# Side-chain chemistry of a minibinder for a DUF86 domain-containing protein

The site on this DUF86 domain-containing protein posed a problem of mixed chemistry. Its largely helical surface set leucine, isoleucine, methionine and aromatic side chains among both basic and acidic ones, so a binder had to cover nonpolar surface while accommodating charges of either sign.

Target sequence: MRDLKIYFHDILDSINLIEKYISGKKEQDFIDDIQLQDSVIRRLEIIGEAVKHIPESIRNQNLSIPWRQIAGLRDMLIHEYFGIKMSRVWKILIENLSELKNTIICLIVEKNDEDRY

Starting 75-residue minibinder: SEEERILSDVREAADRIVEEIAARGGLTREEIYEAALDDLDAYLMLILPTEAEQEKYREAGVEQIRKQIEEVLAR

Predicted complex (target, then binder):
Amino acid sequence: MRDLKIYFHDILDSINLIEKYISGKKEQDFIDDIQLQDSVIRRLEIIGEAVKHIPESIRNQNLSIPWRQIAGLRDMLIHEYFGIKMSRVWKILIENLSELKNTIICLIVEKNDEDRY
Amino acid sequence: SEEERILSDVREAADRIVEEIAARGGLTREEIYEAALDDLDAYLMLILPTEAEQEKYREAGVEQIRKQIEEVLAR
């Protein structure tokens, strides 16, 4: 069984990369740039897969995060489902990632404090 | 109408979601259902701007998932 901190770091590293990729960009830049879209989607796939491994007890303590929806992102984005709009992907990046990032940072700190004892 | 188009898309997505999950093999009815609910909720978030709109179409998607699981398992 993989260490839970590995999944936390997969999520955090992927969010940091997304932030770097979209830094200084507007929504229309994202919509017009397929290479940027592919790069972001790859990171979201990693996040979605890693989230599936976070225990329900932790997810239940952080109900403002759309855990179920994030867990399903991998399947939706790699299979090109009809009707998916890149403007919606952009909105997820802008509205949801920062709270997830802050939560993951707190969880990493908590695990490190436990290890100190 | 726009609503009829969205319903058609949601039902088509639900069918495809179940097919993709079931194709993995070795999953029980319950496992297929729970994975399909995650995928449906992700799909709705990706096509609709608000939680209210997402919820409006969710039951149609859930209903279609149940129907498609029975069809796949009957094969």

All structures and binding outcomes here were computed, not measured. Each variant made one change to the working design, the best one so far, and was compared with it.

## Leu46Phe

Binder Leu46, in helix 2, lay against a nonpolar patch formed by the target's Leu73, Met76, Leu77, Ile84, Val89 and Ile92. With phenylalanine there, predicted affinity declined. The variant could not be placed reliably on the target, so its contacts were unknown. A rigid ring may have fitted the patch less well than leucine's smaller, branched side chain.

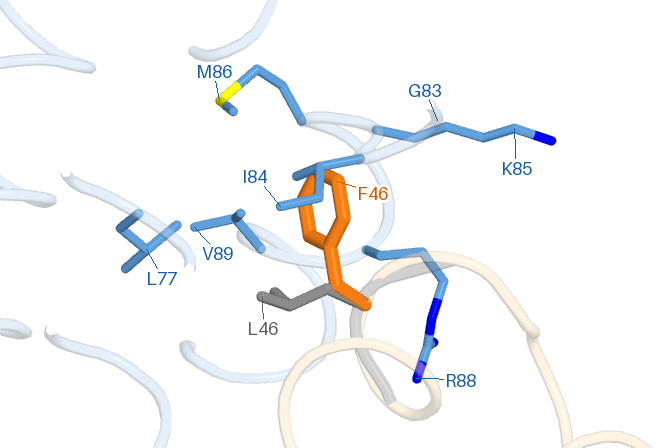
Leu46Phe laid onto the earlier pose near target Leu77, Ile84 and Val89, with the old side chain gray, the new one orange and target residues blue. Only one of the repeated predictions is pictured each time, with dashes for its possible hydrogen bonds; only those that persist from model to model count as bonds in the text.

## Arg16Glu

Binder Arg16, in helix 1, hydrogen-bonded to the backbone of target His79 and rested against Tyr81. Reversing its charge left the modelled hold on the target about as it was. Glutamate lay against target His79, Tyr81 and Phe82, while nearby binder residues shifted toward Phe82. The new packing may have offset the lost hydrogen bond.

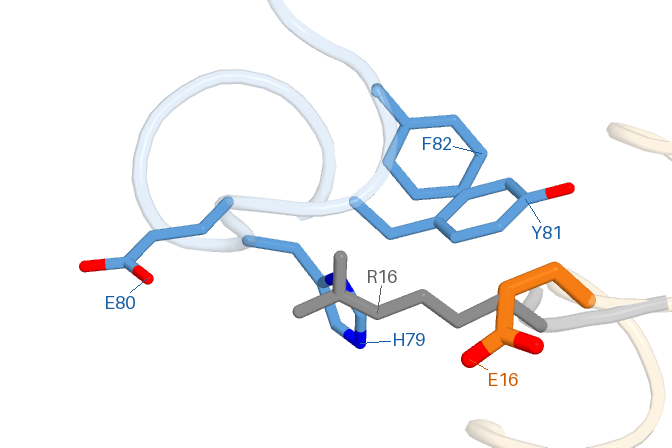
Arg16Glu beside target His79, Glu80, Tyr81 and Phe82.

## Leu48Lys

Binder Leu48, in the loop after helix 2, hydrogen-bonded through its backbone to target Arg88. The predicted effect of lysine was strongly detrimental. No dependable complex emerged, and loss of a side-chain contact could not explain the result. The added positive charge may have been repelled by target Arg88 and Lys91, or leucine may have supported the loop's shape.

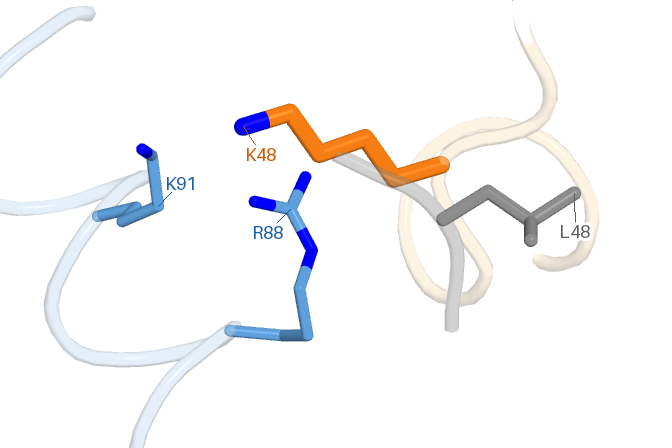
Leu48Lys near target Arg88 and Lys91.

## Leu46Asp

This change put aspartate in place of the binder leucine that sat among target Leu73, Met76, Leu77 and their nonpolar neighbors. Predicted affinity fell far below that of the working design, and the binding geometry was uncertain. Burying a carboxylate costs its hydration, which probably added to the loss of hydrophobic contact. Together with phenylalanine, this suggested that the patch selected for both shape and nonpolar character.

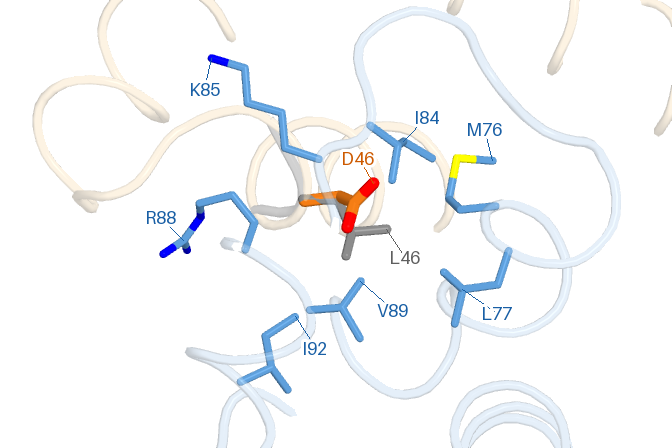
Leu46Asp laid onto the earlier pose near target Met76, Leu77, Ile84, Val89 and Ile92.

## Glu34Ser

Binder Glu34, in helix 2, only grazed target Arg68. Shortening it to serine left the computed grip essentially unchanged. Serine's contact with Arg68 was just as marginal, which suggested that the position was too peripheral for its charge to matter much.

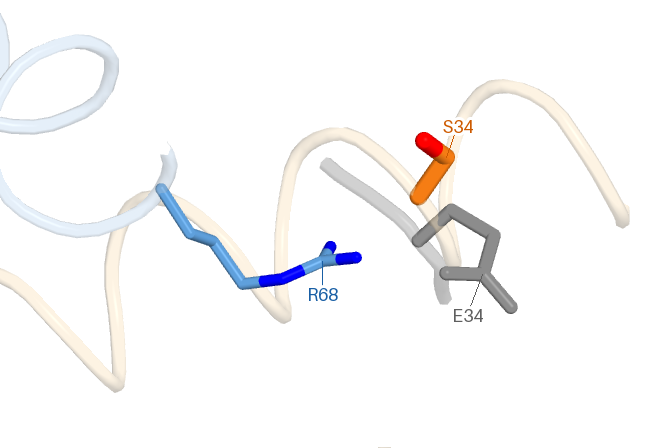
Glu34Ser near target Arg68.

## Asp38Gln

Binder Asp38, one turn further along helix 2, lay against target Arg68 and formed a salt bridge with it. The effect of glutamine on predicted binding was favorable, and the change was carried forward.

Glutamine gave up the salt bridge and settled against target Ala71. In helix 1, binder Ala13, Arg16 and Ile17 gained contact with target Phe82, while Arg16 lost its hydrogen bond to His79. Exposed salt bridges often contribute little, and binder Asp41 also paired with Arg68, so a longer, neutral side chain able to reach Ala71 may have been worth more.

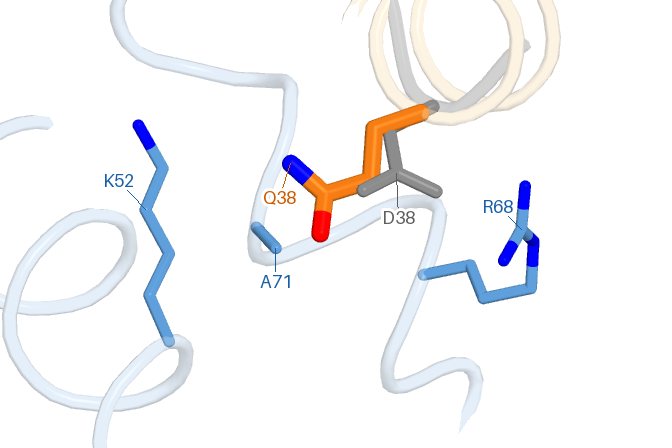
Asp38Gln near target Lys52, Arg68 and Ala71.

## Asp39Asn

Binder Asp39, in helix 2, touched target Asp75 and Met76, which brought two negative charges close together. With asparagine, predicted affinity showed no real departure from the working design. The amide kept the packing and hydrogen-bonded to Asp75, yet this tidier pairing earned nothing. The repulsion may already have been softened by binder Arg24, which formed a salt bridge with Asp75.

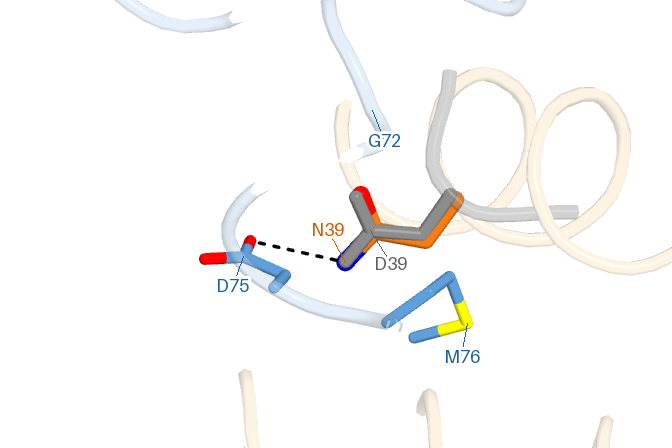
Asp39Asn beside target Gly72, Asp75 and Met76.

## Ile17Tyr

Binder Ile17, in helix 1, rested on target Met76 and Phe82. Tyrosine left the modelled hold far looser, and the variant had no trustworthy placement on the target. Its long phenolic side chain may have crowded the space where helix 1 met Met76, though there were no reliable contacts to confirm this.

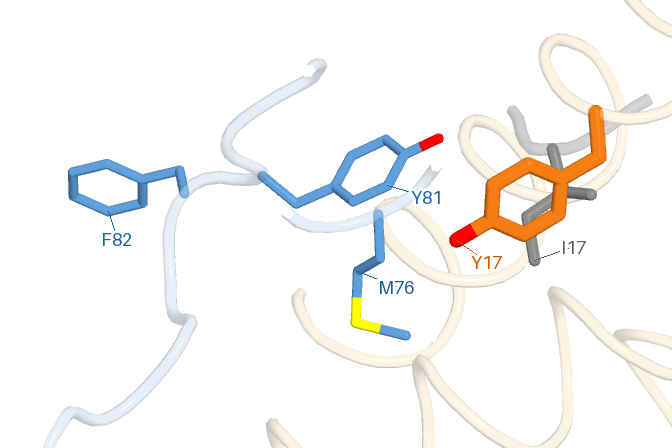
Ile17Tyr near target Met76, Tyr81 and Phe82.

## Met45Trp

Binder Met45, in helix 2, touched target Pro66, Gln69 and Ile92, and its backbone hydrogen-bonded to Arg88. Tryptophan had a favorable effect on predicted binding and became part of the working design. The indole kept those interactions and also reached target Ile70, Leu73 and Asn96. The broad ring probably filled a largely nonpolar recess that methionine had only partly occupied.

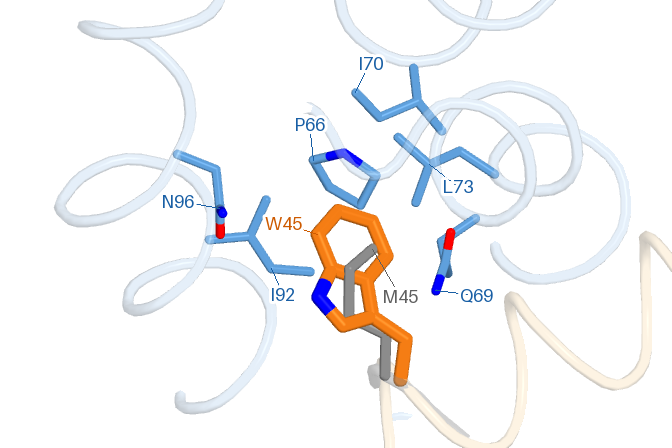
Met45Trp among target Pro66, Gln69, Ile70, Leu73, Ile92 and Asn96.

## Trp45Val

Valine replaced the binder tryptophan that spanned the target's recess from Pro66 and Ile70 to Ile92 and Asn96. Predicted affinity dropped steeply, and no reliable bound arrangement was found. Hydrophobicity alone was evidently insufficient. Valine was probably too short to fill the space, and its β-branching is also less suited to a helix.

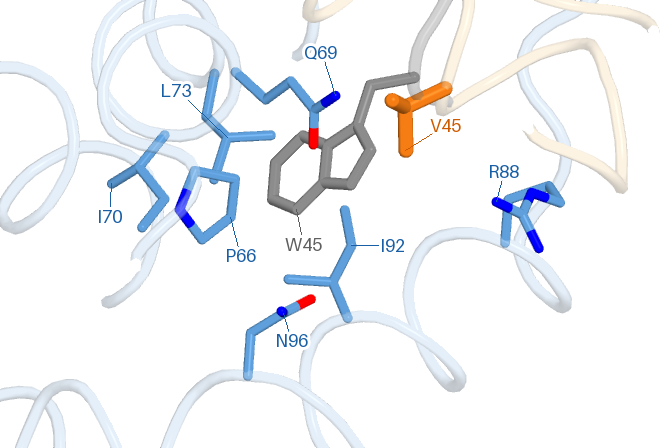
Trp45Val near target Pro66, Gln69, Ile70, Leu73, Ile92 and Asn96.

## Pro49Asp

Binder Pro49, in the loop after helix 2, made only a glancing contact with target Arg88. Aspartate left the modelled hold much tighter and was carried forward.

The new carboxylate formed a salt bridge with target Lys85. Elsewhere, binder Arg16 left target Tyr81 and paired with Glu80, and binder Ala42 gained contact with target Met76 as Leu46 lost it. An acid plausibly suited this basic edge of the site, but the benefit may also have come from this wider resettling of the interface.

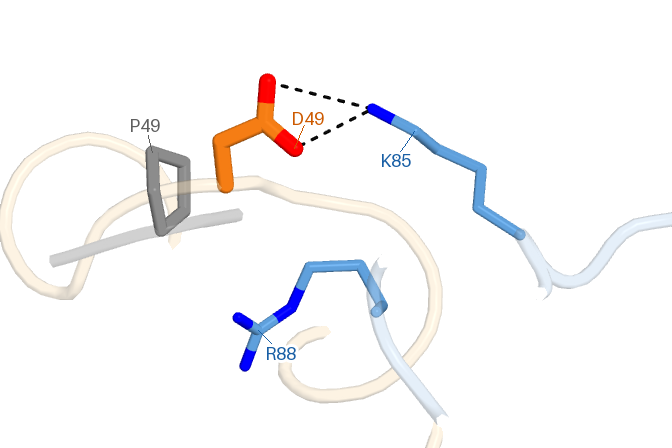
Pro49Asp near target Lys85 and Arg88.

## Glu20Gln

Binder Glu20, in helix 1, lay against target His79 and hydrogen-bonded to it, while sitting close to the like charge of Asp75. The predicted effect of glutamine was neutral. It kept the packing on His79 but lost both the hydrogen bond and the repulsion, which may have cancelled out. As at binder position 39, removing a negative charge near Asp75 brought no clear benefit.

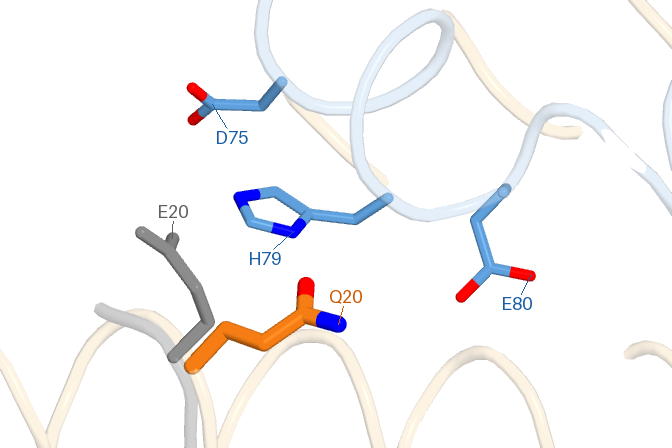
Glu20Gln near target Asp75, His79 and Glu80.

## Asp49Glu

Binder Asp49 formed a salt bridge with target Lys85, and glutamate lengthened it by one methylene group. Predicted affinity declined sharply. The longer acid paired with target Lys91 instead, and the bridge from binder Arg16 to target Glu80 disappeared, as did the contact of binder Ala42 with Met76. Negative charge alone was therefore not enough, and aspartate's shorter reach seemed to position the binder better.

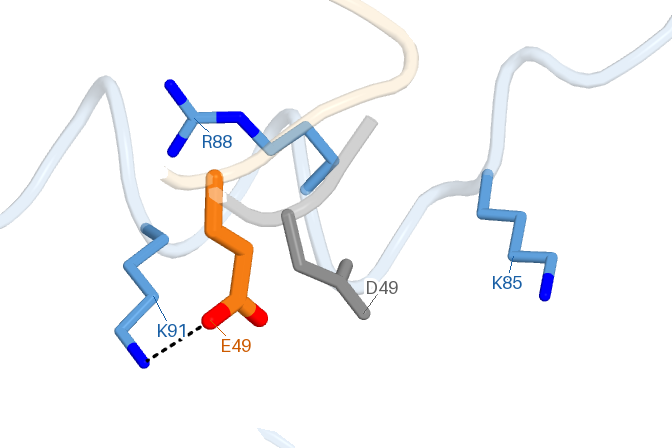
Asp49Glu near target Lys85, Arg88 and Lys91.

## Asp49Tyr

Here tyrosine replaced the binder aspartate that paired with target Lys85. It left the computed hold looser, though the loss was smaller than with glutamate. The ring lay against target Lys85 and Arg88, and the residue hydrogen-bonded to Ser87, but the salt bridges to Lys85 and Glu80 were gone. The new contacts may have partly compensated, which would explain why an uncharged ring fared better than an acid paired with a different lysine.

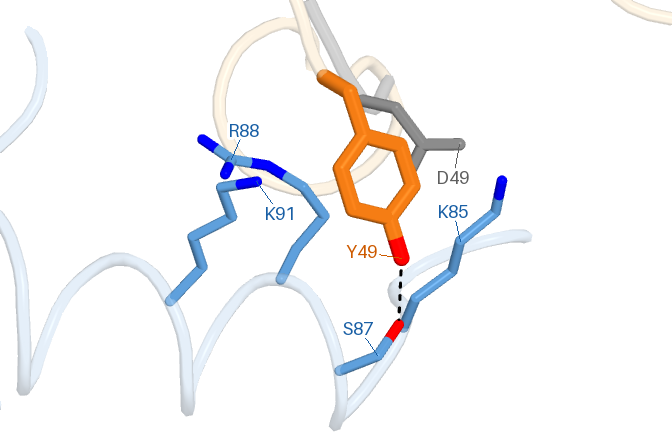
Asp49Tyr near target Lys85, Ser87, Arg88 and Lys91.

## Trp45Met

This change restored methionine at binder position 45, where tryptophan covered target Pro66, Gln69, Ile70, Leu73, Ile92 and Asn96, now with Asp49 present. The effect on predicted binding was strongly detrimental. Methionine retained Gln69, Ile92 and the backbone hydrogen bond to Arg88, but lost the rest of the recess. Binder Arg16 also lost its bridge to target Glu80. Asp49 apparently could not make up for the missing ring.

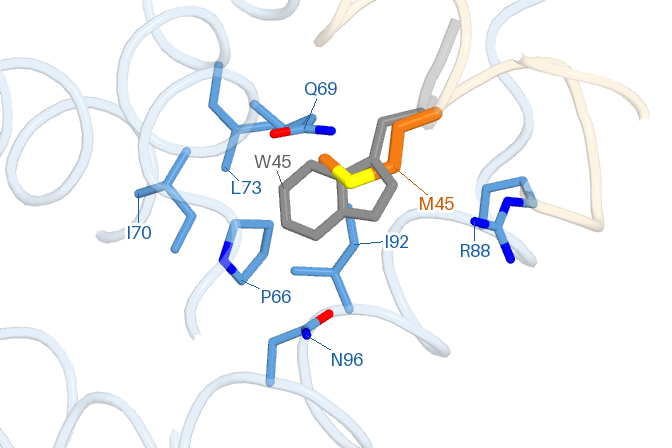
Trp45Met near target Pro66, Gln69, Ile70, Leu73, Ile92 and Asn96.

## Gln38Ala

Binder Gln38 rested against target Ala71. Trimming it to alanine lowered predicted affinity. Alanine only brushed target Arg68 and Gly72, and the bridge from binder Arg16 to target Glu80 was again lost. Since alanine is also uncharged, glutamine's advantage probably involved its reach to Ala71 and went beyond removing the original acid.

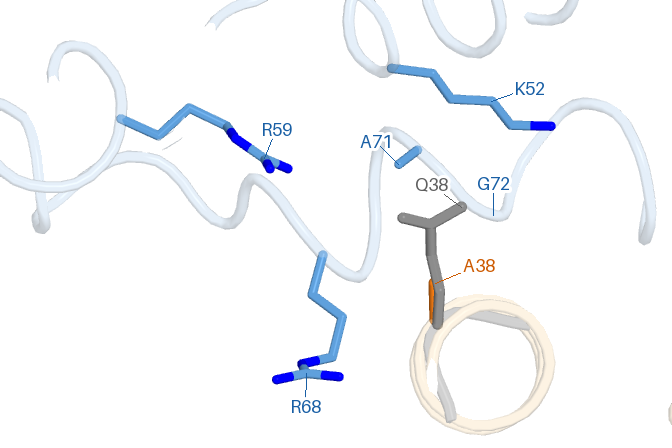
Gln38Ala near target Arg68, Ala71 and Gly72.

## The resulting design

The best design overall was Asp38Gln/Met45Trp/Pro49Asp. It was predicted to bind far better than the starting minibinder, and its interface was modelled with confidence.

Final sequence: SEEERILSDVREAADRIVEEIAARGGLTREEIYEAALQDLDAYLWLILDTEAEQEKYREAGVEQIRKQIEEVLAR

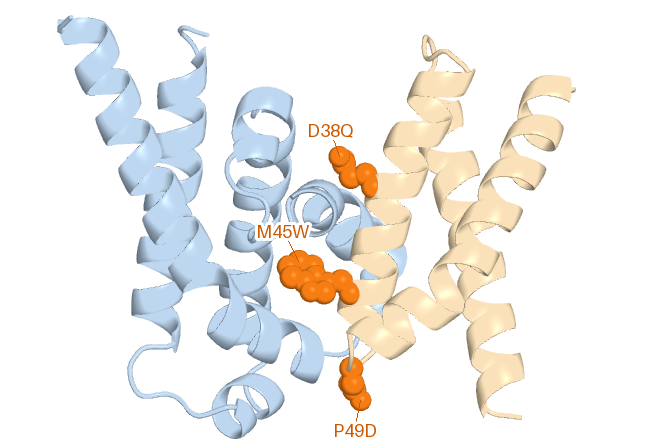
The whole final complex, with the target pale blue, the binder pale orange and the side chains that differ from the start as orange spheres.

## What the target wanted from a binder

The predictions favored an interface carried by helix 2 and the loop after it, with each side chain sized to its place. Binder position 45 called for tryptophan's broad ring in the recess around target Ile70, Leu73 and Ile92, where methionine and valine fell short. Position 46 was best left as leucine, against target Leu73 and Ile84, and position 17 as isoleucine, against Met76. The aromatic rings tried at both were unfavorable, as was an acid at 46.

Among the polar positions, the predictions favored a short acid at binder position 49, paired with target Lys85, and glutamine at 38, reaching target Ala71. They argued against glutamate or tyrosine at 49, and against lysine at 48 beside the target's basic residues.

Binder positions 20, 34 and 39 tolerated the neutral replacements tried, with no predicted gain. Position 16 tolerated charge reversal, but only an early design was tested, before Arg16 paired with target Glu80. That bridge was absent from several later variants with weaker predicted binding and may be worth preserving, although its own contribution was never isolated.